Researcher: The target is a bacterial GIY-YIG domain-containing protein: MKSWFVYLLKCSDNSLYCGVTKDIKSRLLKHNQGTASKYTRARLPVELAAVHENLSKSEAYKLEYWIKKMPADKKISTLENWKFS

The starting nanobody, numbered sequentially, is: QLQLVESGGGLVQAGGSMRLSCAASGTISEYLMGWHRQAPGKQRELVAKIFITFIKYDDSVKGRFTISRDNTKNTVYLQMNSLKVEDTAVYYCAAAENLSLPYAYWGQGTQVTVSS

This is the structural model for those sequences.
């Protein structure tokens, strides 16, 4: 079942936060309410910068892991262009 | 209940440009908005979609079409450049309440005809 997303948020300090979810709208709301992550709570408001959609849970967690290791200036392009083989 | 009304269609020569507009009866800033098209005898297909700042295009229109929106006017646009005869279709604006949901709200469509 391919219902997972990997997403990037642009924070108020221009840093990027990477997460996984099945519901982007709900998760973005939780971040902006300050109830999702210590990182984003300290850097509100946040906005959606990029999404990779239609992933299995396994694929989503693998992609999140890889994106978190990427340099900040490569995260958006890597996420948007990622292909699983 | 969100109402959607498309405008801007018409006749255009191949290679030409056209901009479609979709006026919404309410706030669209957190909706998934999409342009779909249906050519005669074919199934309706996604052309472009926008969700917050996430945008995706069908491969057949990449580099030629641009989706955008103006949340203050509750309006979504489709700028169509380098039009081909194959782009001839009825174009529909559609909305879903979330990225993973099917489109629940549809406009009546606007005809785009590209002549050679």
């Amino acid at each position: 079942m391919k219902s997972w997303f990997v997403y990037l948020l642009k924070c108020s300090d221009n840093s990027l936060y990477c997460g996984v979810t099945k519901d982007i709208k709900s998760r973005l709301l939780k971040h902006n309410q300050g109830t999702a992550s210590k990182y984003t709570r300290a850097r509100l408001p946040v906005e959606l910068a990029a999404v990779h959609e239609n992933l299995s849970k396994s694929e989503a967690y693998k992609l999140e892991y890889w994106i978190k290791k990427m340099p900040a200036d490569k995260k958006i392009s890597t996420l948007e262009n990622w292909k699983f083989s | 209940q969100l109402q959607l009304v498309e405008s801007g269609g018409g006749l255009v020569q191949a290679g030409g440009s056209m901009r479609l507009s979709c006026a919404a009866s309410g706030t669209i800033s957190e909706y998934l908005m999409g342009w779909h098209r249906q050519a005669p005898g074919k199934q309706r297909e996604l052309v472009a979609k926008i969700f917050i700042t996430f945008i995706k295009y069908d491969d057949s229109v990449k580099g030629r079409f641009t989706i955008s929106r103006d949340n203050t006017k509750n309006t979504v646009y489709l700028q169509m450049n380098s039009l081909k005869v194959e782009d001839t279709a009825v174009y529909y604006c559609a909305a879903a309440e979330n990225l993973s949901l099917p489109y629940a709200y549809w406009g009546q469509g606007t005809q785009v005809t590209v002549s050679s």

Modeller: All structures and binding effects here are computed rather than measured.

Researcher: Do the binder mutations Phe54Tyr and Ser100Gly leave binding increased, decreased or unchanged?

Modeller: Greatly increased, by prediction, making this variant the incumbent. In CDR2, Tyr54 keeps the ring against target Val51 and Glu53, reaches Leu48 and adds a hydrogen bond to Glu53, which loses its salt bridge with binder Lys56. In CDR3, Gly100 largely releases target Phe5, while Leu99 gains target Ile24 and Glu53. Either mutation could be responsible.

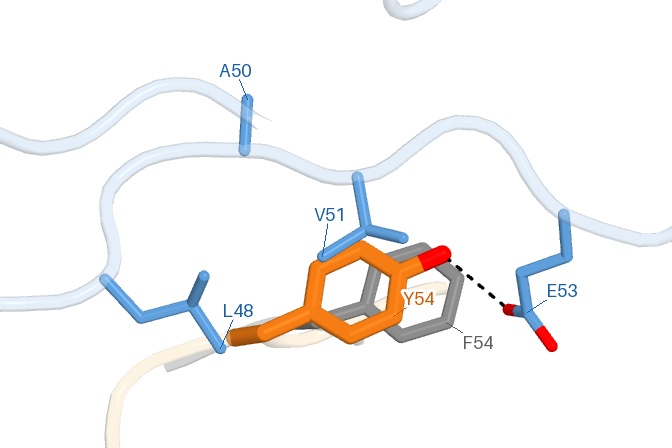
Phe54Tyr (old side chain gray, new orange) with target Leu48, Val51 and Glu53 (blue). In every panel, a dashed line is a polar contact in that particular model; the text goes by what most predictions agree on, which may be fewer bonds.

Researcher: How does predicted affinity change with Phe51Leu, Asn98Tyr and Leu99His?

Modeller: It falls sharply. The binder shifts: Leu51 loses target Lys25, Tyr98 loses the hydrogen bond to target Asp23, and His99 bonds there instead, abandoning target Phe5, Ile24 and Val51. That greasy patch probably suits leucine better.

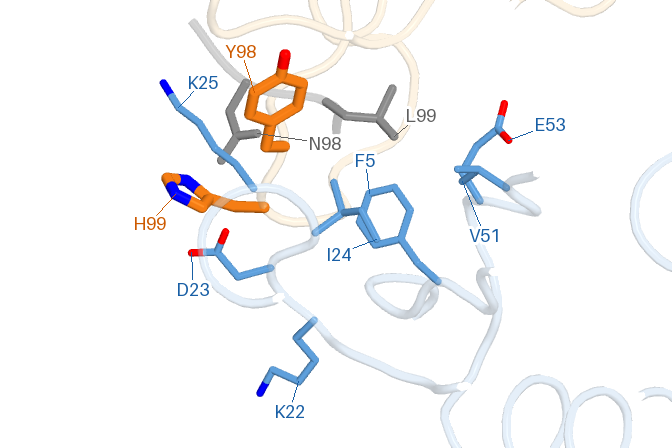
Asn98Tyr and Leu99His with target Phe5, Asp23, Ile24 and Lys25.

Researcher: Is Thr53Met with Asn98Tyr deleterious?

Modeller: Yes, severely, in the prediction. The original residues hydrogen-bond to the target's Leu48 backbone and Asp23, respectively. Bulkier replacements may not fit, but no reliable pose emerges to show it.

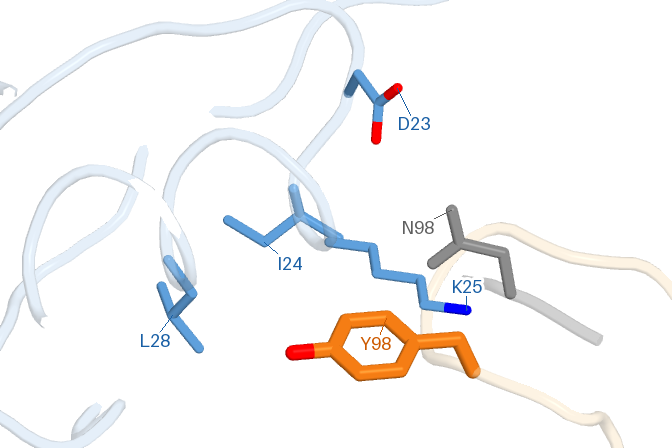
Asn98Tyr with target Asp23 and Lys25.

Researcher: Are Phe51Leu, Tyr54Asn and Gly100Ala bad news for binding?

Modeller: Yes, predicted binding suffers badly. The binder's placement is uncertain, though removing two rings that cover target Ile24, Leu48 and Val51 plausibly costs packing.

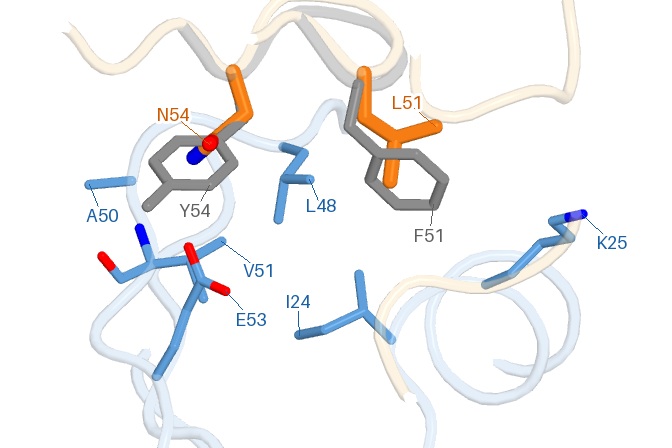
Tyr54Asn and Phe51Leu, laid onto the incumbent's pose, with target Ile24, Leu48 and Val51.

Researcher: Do Glu30Thr, Leu99Tyr and Tyr103Trp favour binding or disfavour it?

Modeller: They disfavour predicted binding. Tyr99 keeps leucine's partners and hydrogen-bonds to target Glu53, but binder Tyr54 and Thr53 lose their hydrogen bonds, suggesting the larger ring disturbs CDR2. In CDR1, Thr30 retains the backbone bond to target Lys25. Binder position 103 makes no lasting contact either way.

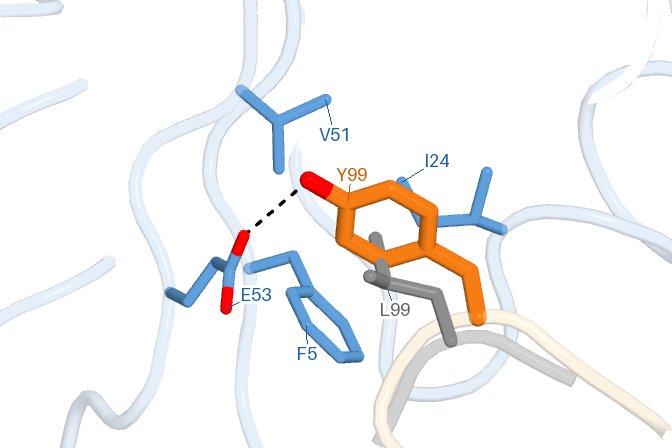
Leu99Tyr with target Phe5, Ile24, Val51 and Glu53.

Researcher: How would you classify the effect of Glu30Asn with Leu99Tyr?

Modeller: Predicted binding is decreased. Asn30 only grazes target Lys25, losing the backbone bond. Tyr99 again bonds to target Glu53, and the same two CDR2 hydrogen bonds disappear.

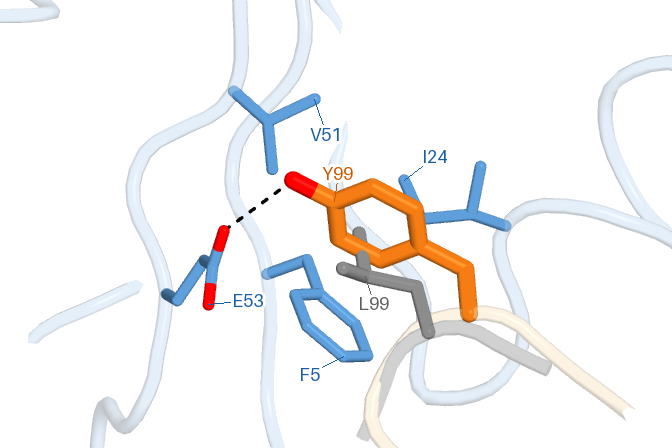
Leu99Tyr with target Phe5, Val51 and Glu53.

Researcher: What happens to predicted affinity with Lys49Arg, Tyr54Asn and Leu99Pro?

Modeller: It falls steeply. All three original residues touch target Glu53, Lys49 through a salt bridge. Proline might also distort CDR3, but the new contacts cannot be trusted.

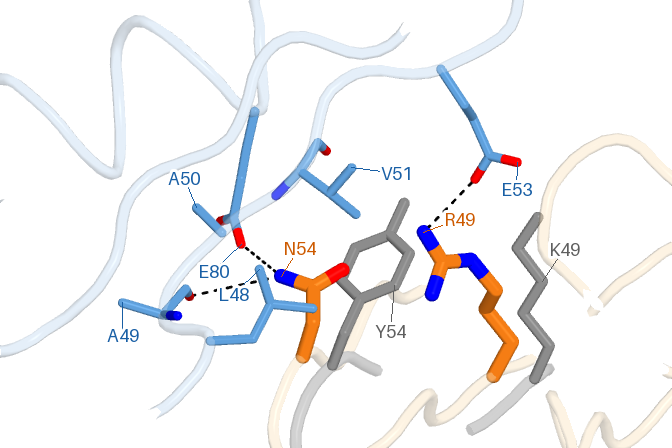
Tyr54Asn and Lys49Arg with target Leu48, Val51 and Glu53.

Researcher: Are Tyr54Trp, Glu97Arg and Leu99Trp deleterious?

Modeller: Yes, strongly so in the model, which finds no convincing pose. Two tryptophans may crowd target Val51 and Glu53, and arginine brings positive charge to where Glu97 makes a backbone bond with target Lys25.

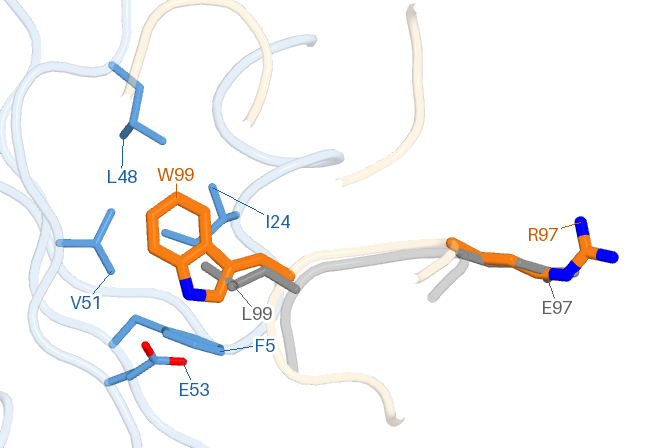
Leu99Trp and Glu97Arg with target Phe5, Ile24 and Val51.

Researcher: Is Asn98Gln with Leu99Ile bad news?

Modeller: Yes, computed binding suffers greatly. Gln98 keeps the bond to target Asp23 and adds others to the Ile24 and Lys25 backbone, while Ile99 loses only target Val51. These contacts don't explain so large a drop.

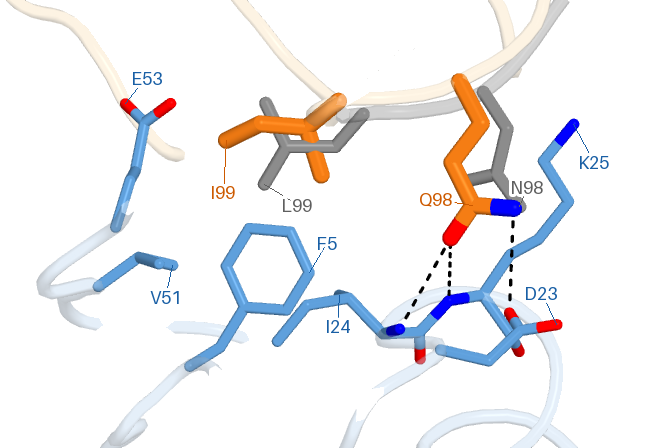
Leu99Ile and Asn98Gln with target Phe5, Asp23, Lys25 and Val51.

Researcher: Do Ile52Phe, Thr53Ala and Leu101Lys favour binding or disfavour it?

Modeller: They favour it in the prediction, and this becomes the incumbent. Phe52 rests on target Leu28 as isoleucine does, perhaps burying more surface. Ala53 trades the bond to target Leu48 for contact with Glu47, and binder Asn98 gains a bond to the target's Lys25 backbone. Binder position 101 stays without a stable partner. No mutation can be credited alone.

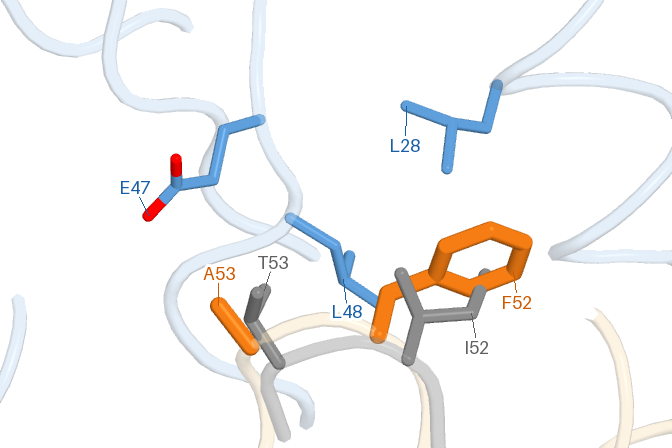
Ile52Phe and Thr53Ala with target Leu28, Glu47 and Leu48.

Researcher: Classify the effect of Glu30Asn, Ala53Gly and Leu99Tyr.

Modeller: Modelled binding is decreased. Asn30 keeps the backbone bond to target Lys25, but Gly53 has no side chain to touch target Glu47. Tyr99 again replaces binder Tyr54 in hydrogen-bonding to target Glu53.

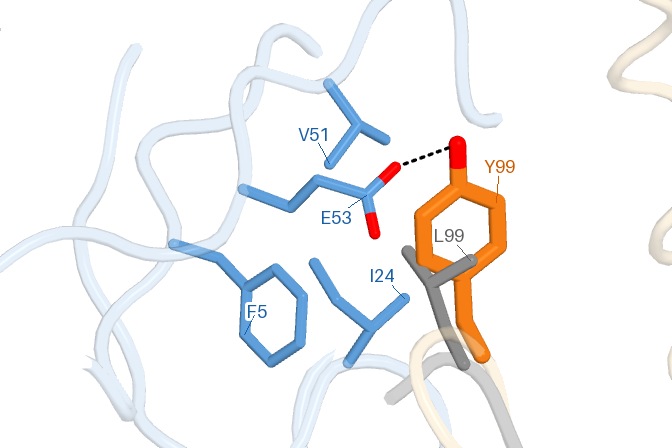
Leu99Tyr with target Ile24, Val51 and Glu53.

Researcher: Describe the change in predicted affinity with Tyr54Lys and Leu99Ile.

Modeller: It falls a long way, with no dependable pose. Flexible, charged lysine is probably a poor substitute for a ring lying across target Leu48, Ala50 and Val51, though isoleucine may contribute.

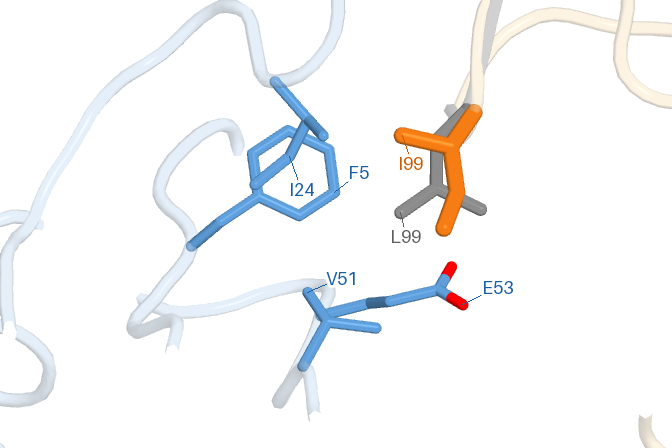
Leu99Ile with target Phe5, Ile24 and Val51.

Researcher: Is Ala53Gly with Leu99Val deleterious?

Modeller: No, it is predicted to be about neutral, so the incumbent stays. Gly53 swaps contact with target Glu47 for a backbone bond with Leu48. The smaller Val99 loses target Val51 but holds Phe5, Ile24 and Glu53. Gains and losses may cancel.

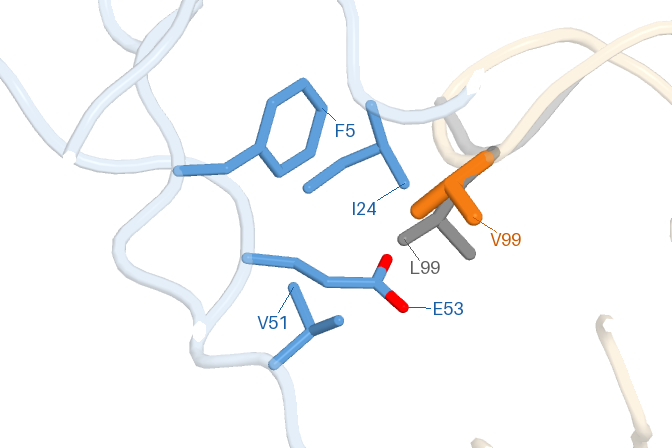
Leu99Val with target Phe5, Ile24 and Val51.

Researcher: Are Ala53Leu and Leu99Tyr bad news?

Modeller: Yes, predicted binding suffers. Leu53 touches target Glu47 as alanine does. Once more, Tyr99 gains a hydrogen bond to target Glu53 while binder Tyr54 loses its own, and a new salt bridge from binder Lys56 to target Glu80 apparently cannot compensate.

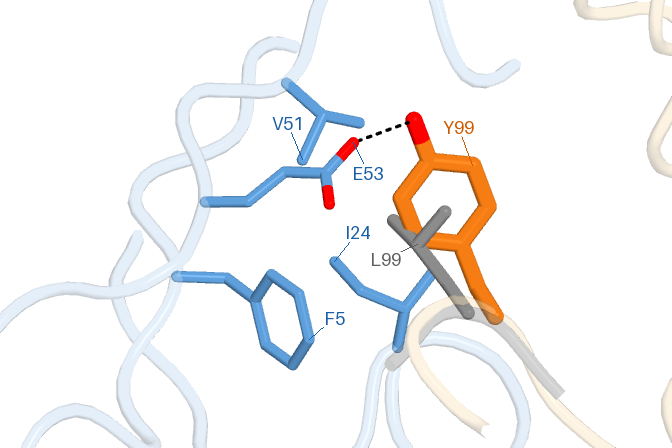
Leu99Tyr with target Phe5, Ile24 and Glu53.

Researcher: Do Ile55Lys, Leu99Ile and Lys101Glu favour binding or disfavour it?

Modeller: Neither, the prediction suggests, and the incumbent stays. Binder positions 55 and 101 lack steady contacts throughout. Ile99 loses target Val51 yet is tolerated, pointing to Asn98Gln and Tyr54Lys in the earlier drops. Binder Tyr54 also loses its bond to target Glu53, so that loss alone seems insufficient to explain the Leu99Tyr variants.

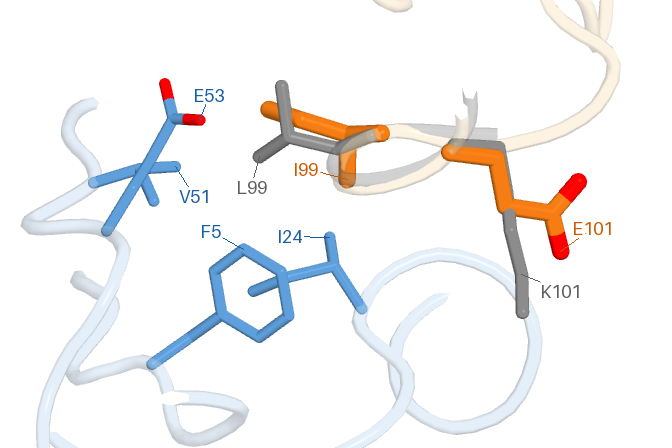
Leu99Ile and Lys101Glu with target Phe5, Val51 and Glu53.

Researcher: With Ala53Thr and Glu97Met, is binding increased, decreased or unchanged?

Modeller: Increased, as computed, giving a new incumbent. Thr53 keeps contact with target Glu47 and restores the hydrogen bond to the Leu48 backbone. Met97 preserves the backbone bond to target Lys25. Threonine's hydroxyl is a plausible cause, but methionine's share cannot be separated.

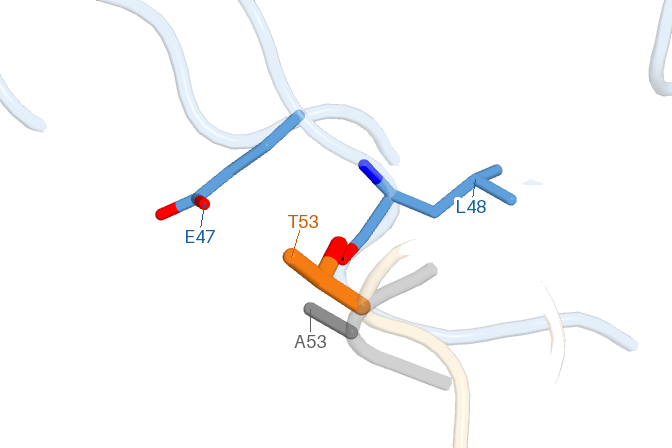
Ala53Thr with target Glu47 and Leu48.

Researcher: How does predicted affinity respond to Lys49Asn and Tyr54Phe?

Modeller: It falls sharply. Asn49 loses the salt bridge to target Glu53. Phe54 still packs but, lacking the hydroxyl, loses hydrogen bonds to target Glu53 and the Val51 backbone. Binder Thr53 loses its bond too, so these polar links probably matter collectively.

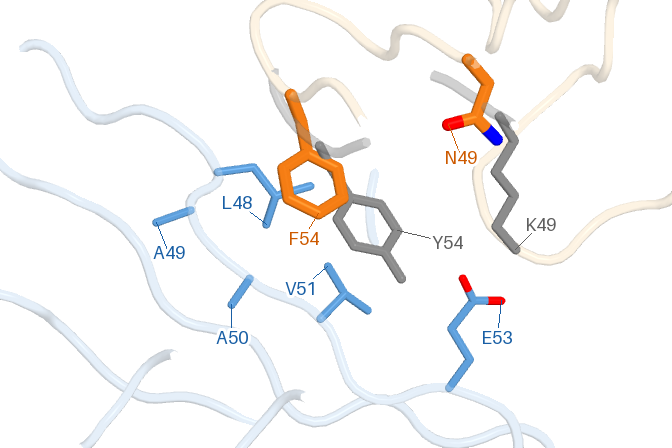
Tyr54Phe and Lys49Asn with target Leu48, Val51 and Glu53.

Researcher: Is Tyr54Phe with Asn98Leu deleterious?

Modeller: Yes, severely, by prediction. The pose is unresolved, but neither new side chain can make the incumbent's hydrogen bonds to target Val51, Glu53 or Asp23, a likely cause.

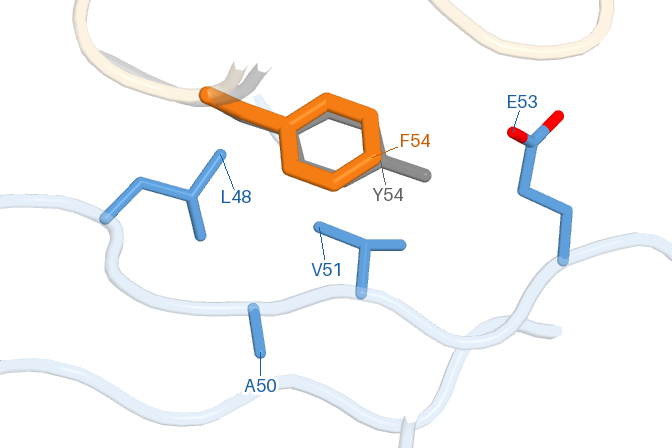
Tyr54Phe with target Leu48, Ala50, Val51 and Glu53.

Researcher: Which design is best overall?

Modeller: The incumbent carrying Ile52Phe, Phe54Tyr, Glu97Met, Ser100Gly and Leu101Lys. Its interface is confidently modelled, and it is predicted to bind far better than the start: QLQLVESGGGLVQAGGSMRLSCAASGTISEYLMGWHRQAPGKQRELVAKIFFTYIKYDDSVKGRFTISRDNTKNTVYLQMNSLKVEDTAVYYCAAAMNLGKPYAYWGQGTQVTVSS

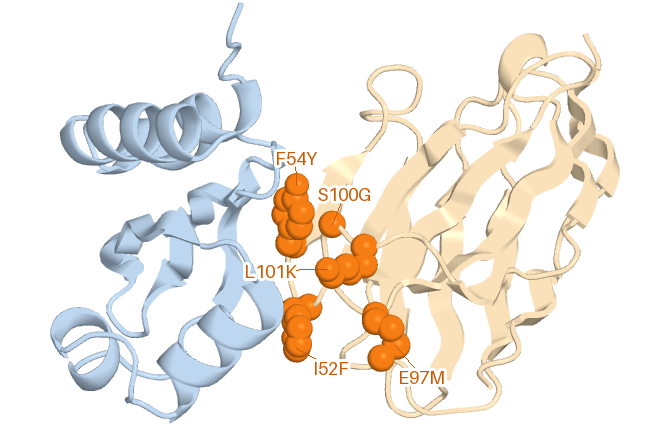
The final complex, target pale blue and binder pale orange, with side chains that differ from the start as orange spheres.

Researcher: What does this target want from a binder?

Modeller: The predictions favour hydrophobic packing bordered by polar anchors. In CDR2, that means Phe51 and Phe52 against the target helix bearing Ile24, Lys25 and Leu28, a small residue such as Thr53 bonding to the target's Leu48 backbone, and Tyr54 covering that strand while joining Lys49 at target Glu53. In CDR3, they favour Asn98 at target Asp23 and a modest aliphatic side chain at 99 against target Phe5 and Ile24, with leucine, isoleucine or valine workable. Binder positions 30 and 97 hold target Lys25 through backbone bonds.

They disfavour aromatics or proline at binder position 99, and replacing Lys49, Phe51, Tyr54 or Asn98. Since the mutations come in groups, each preference remains an inference.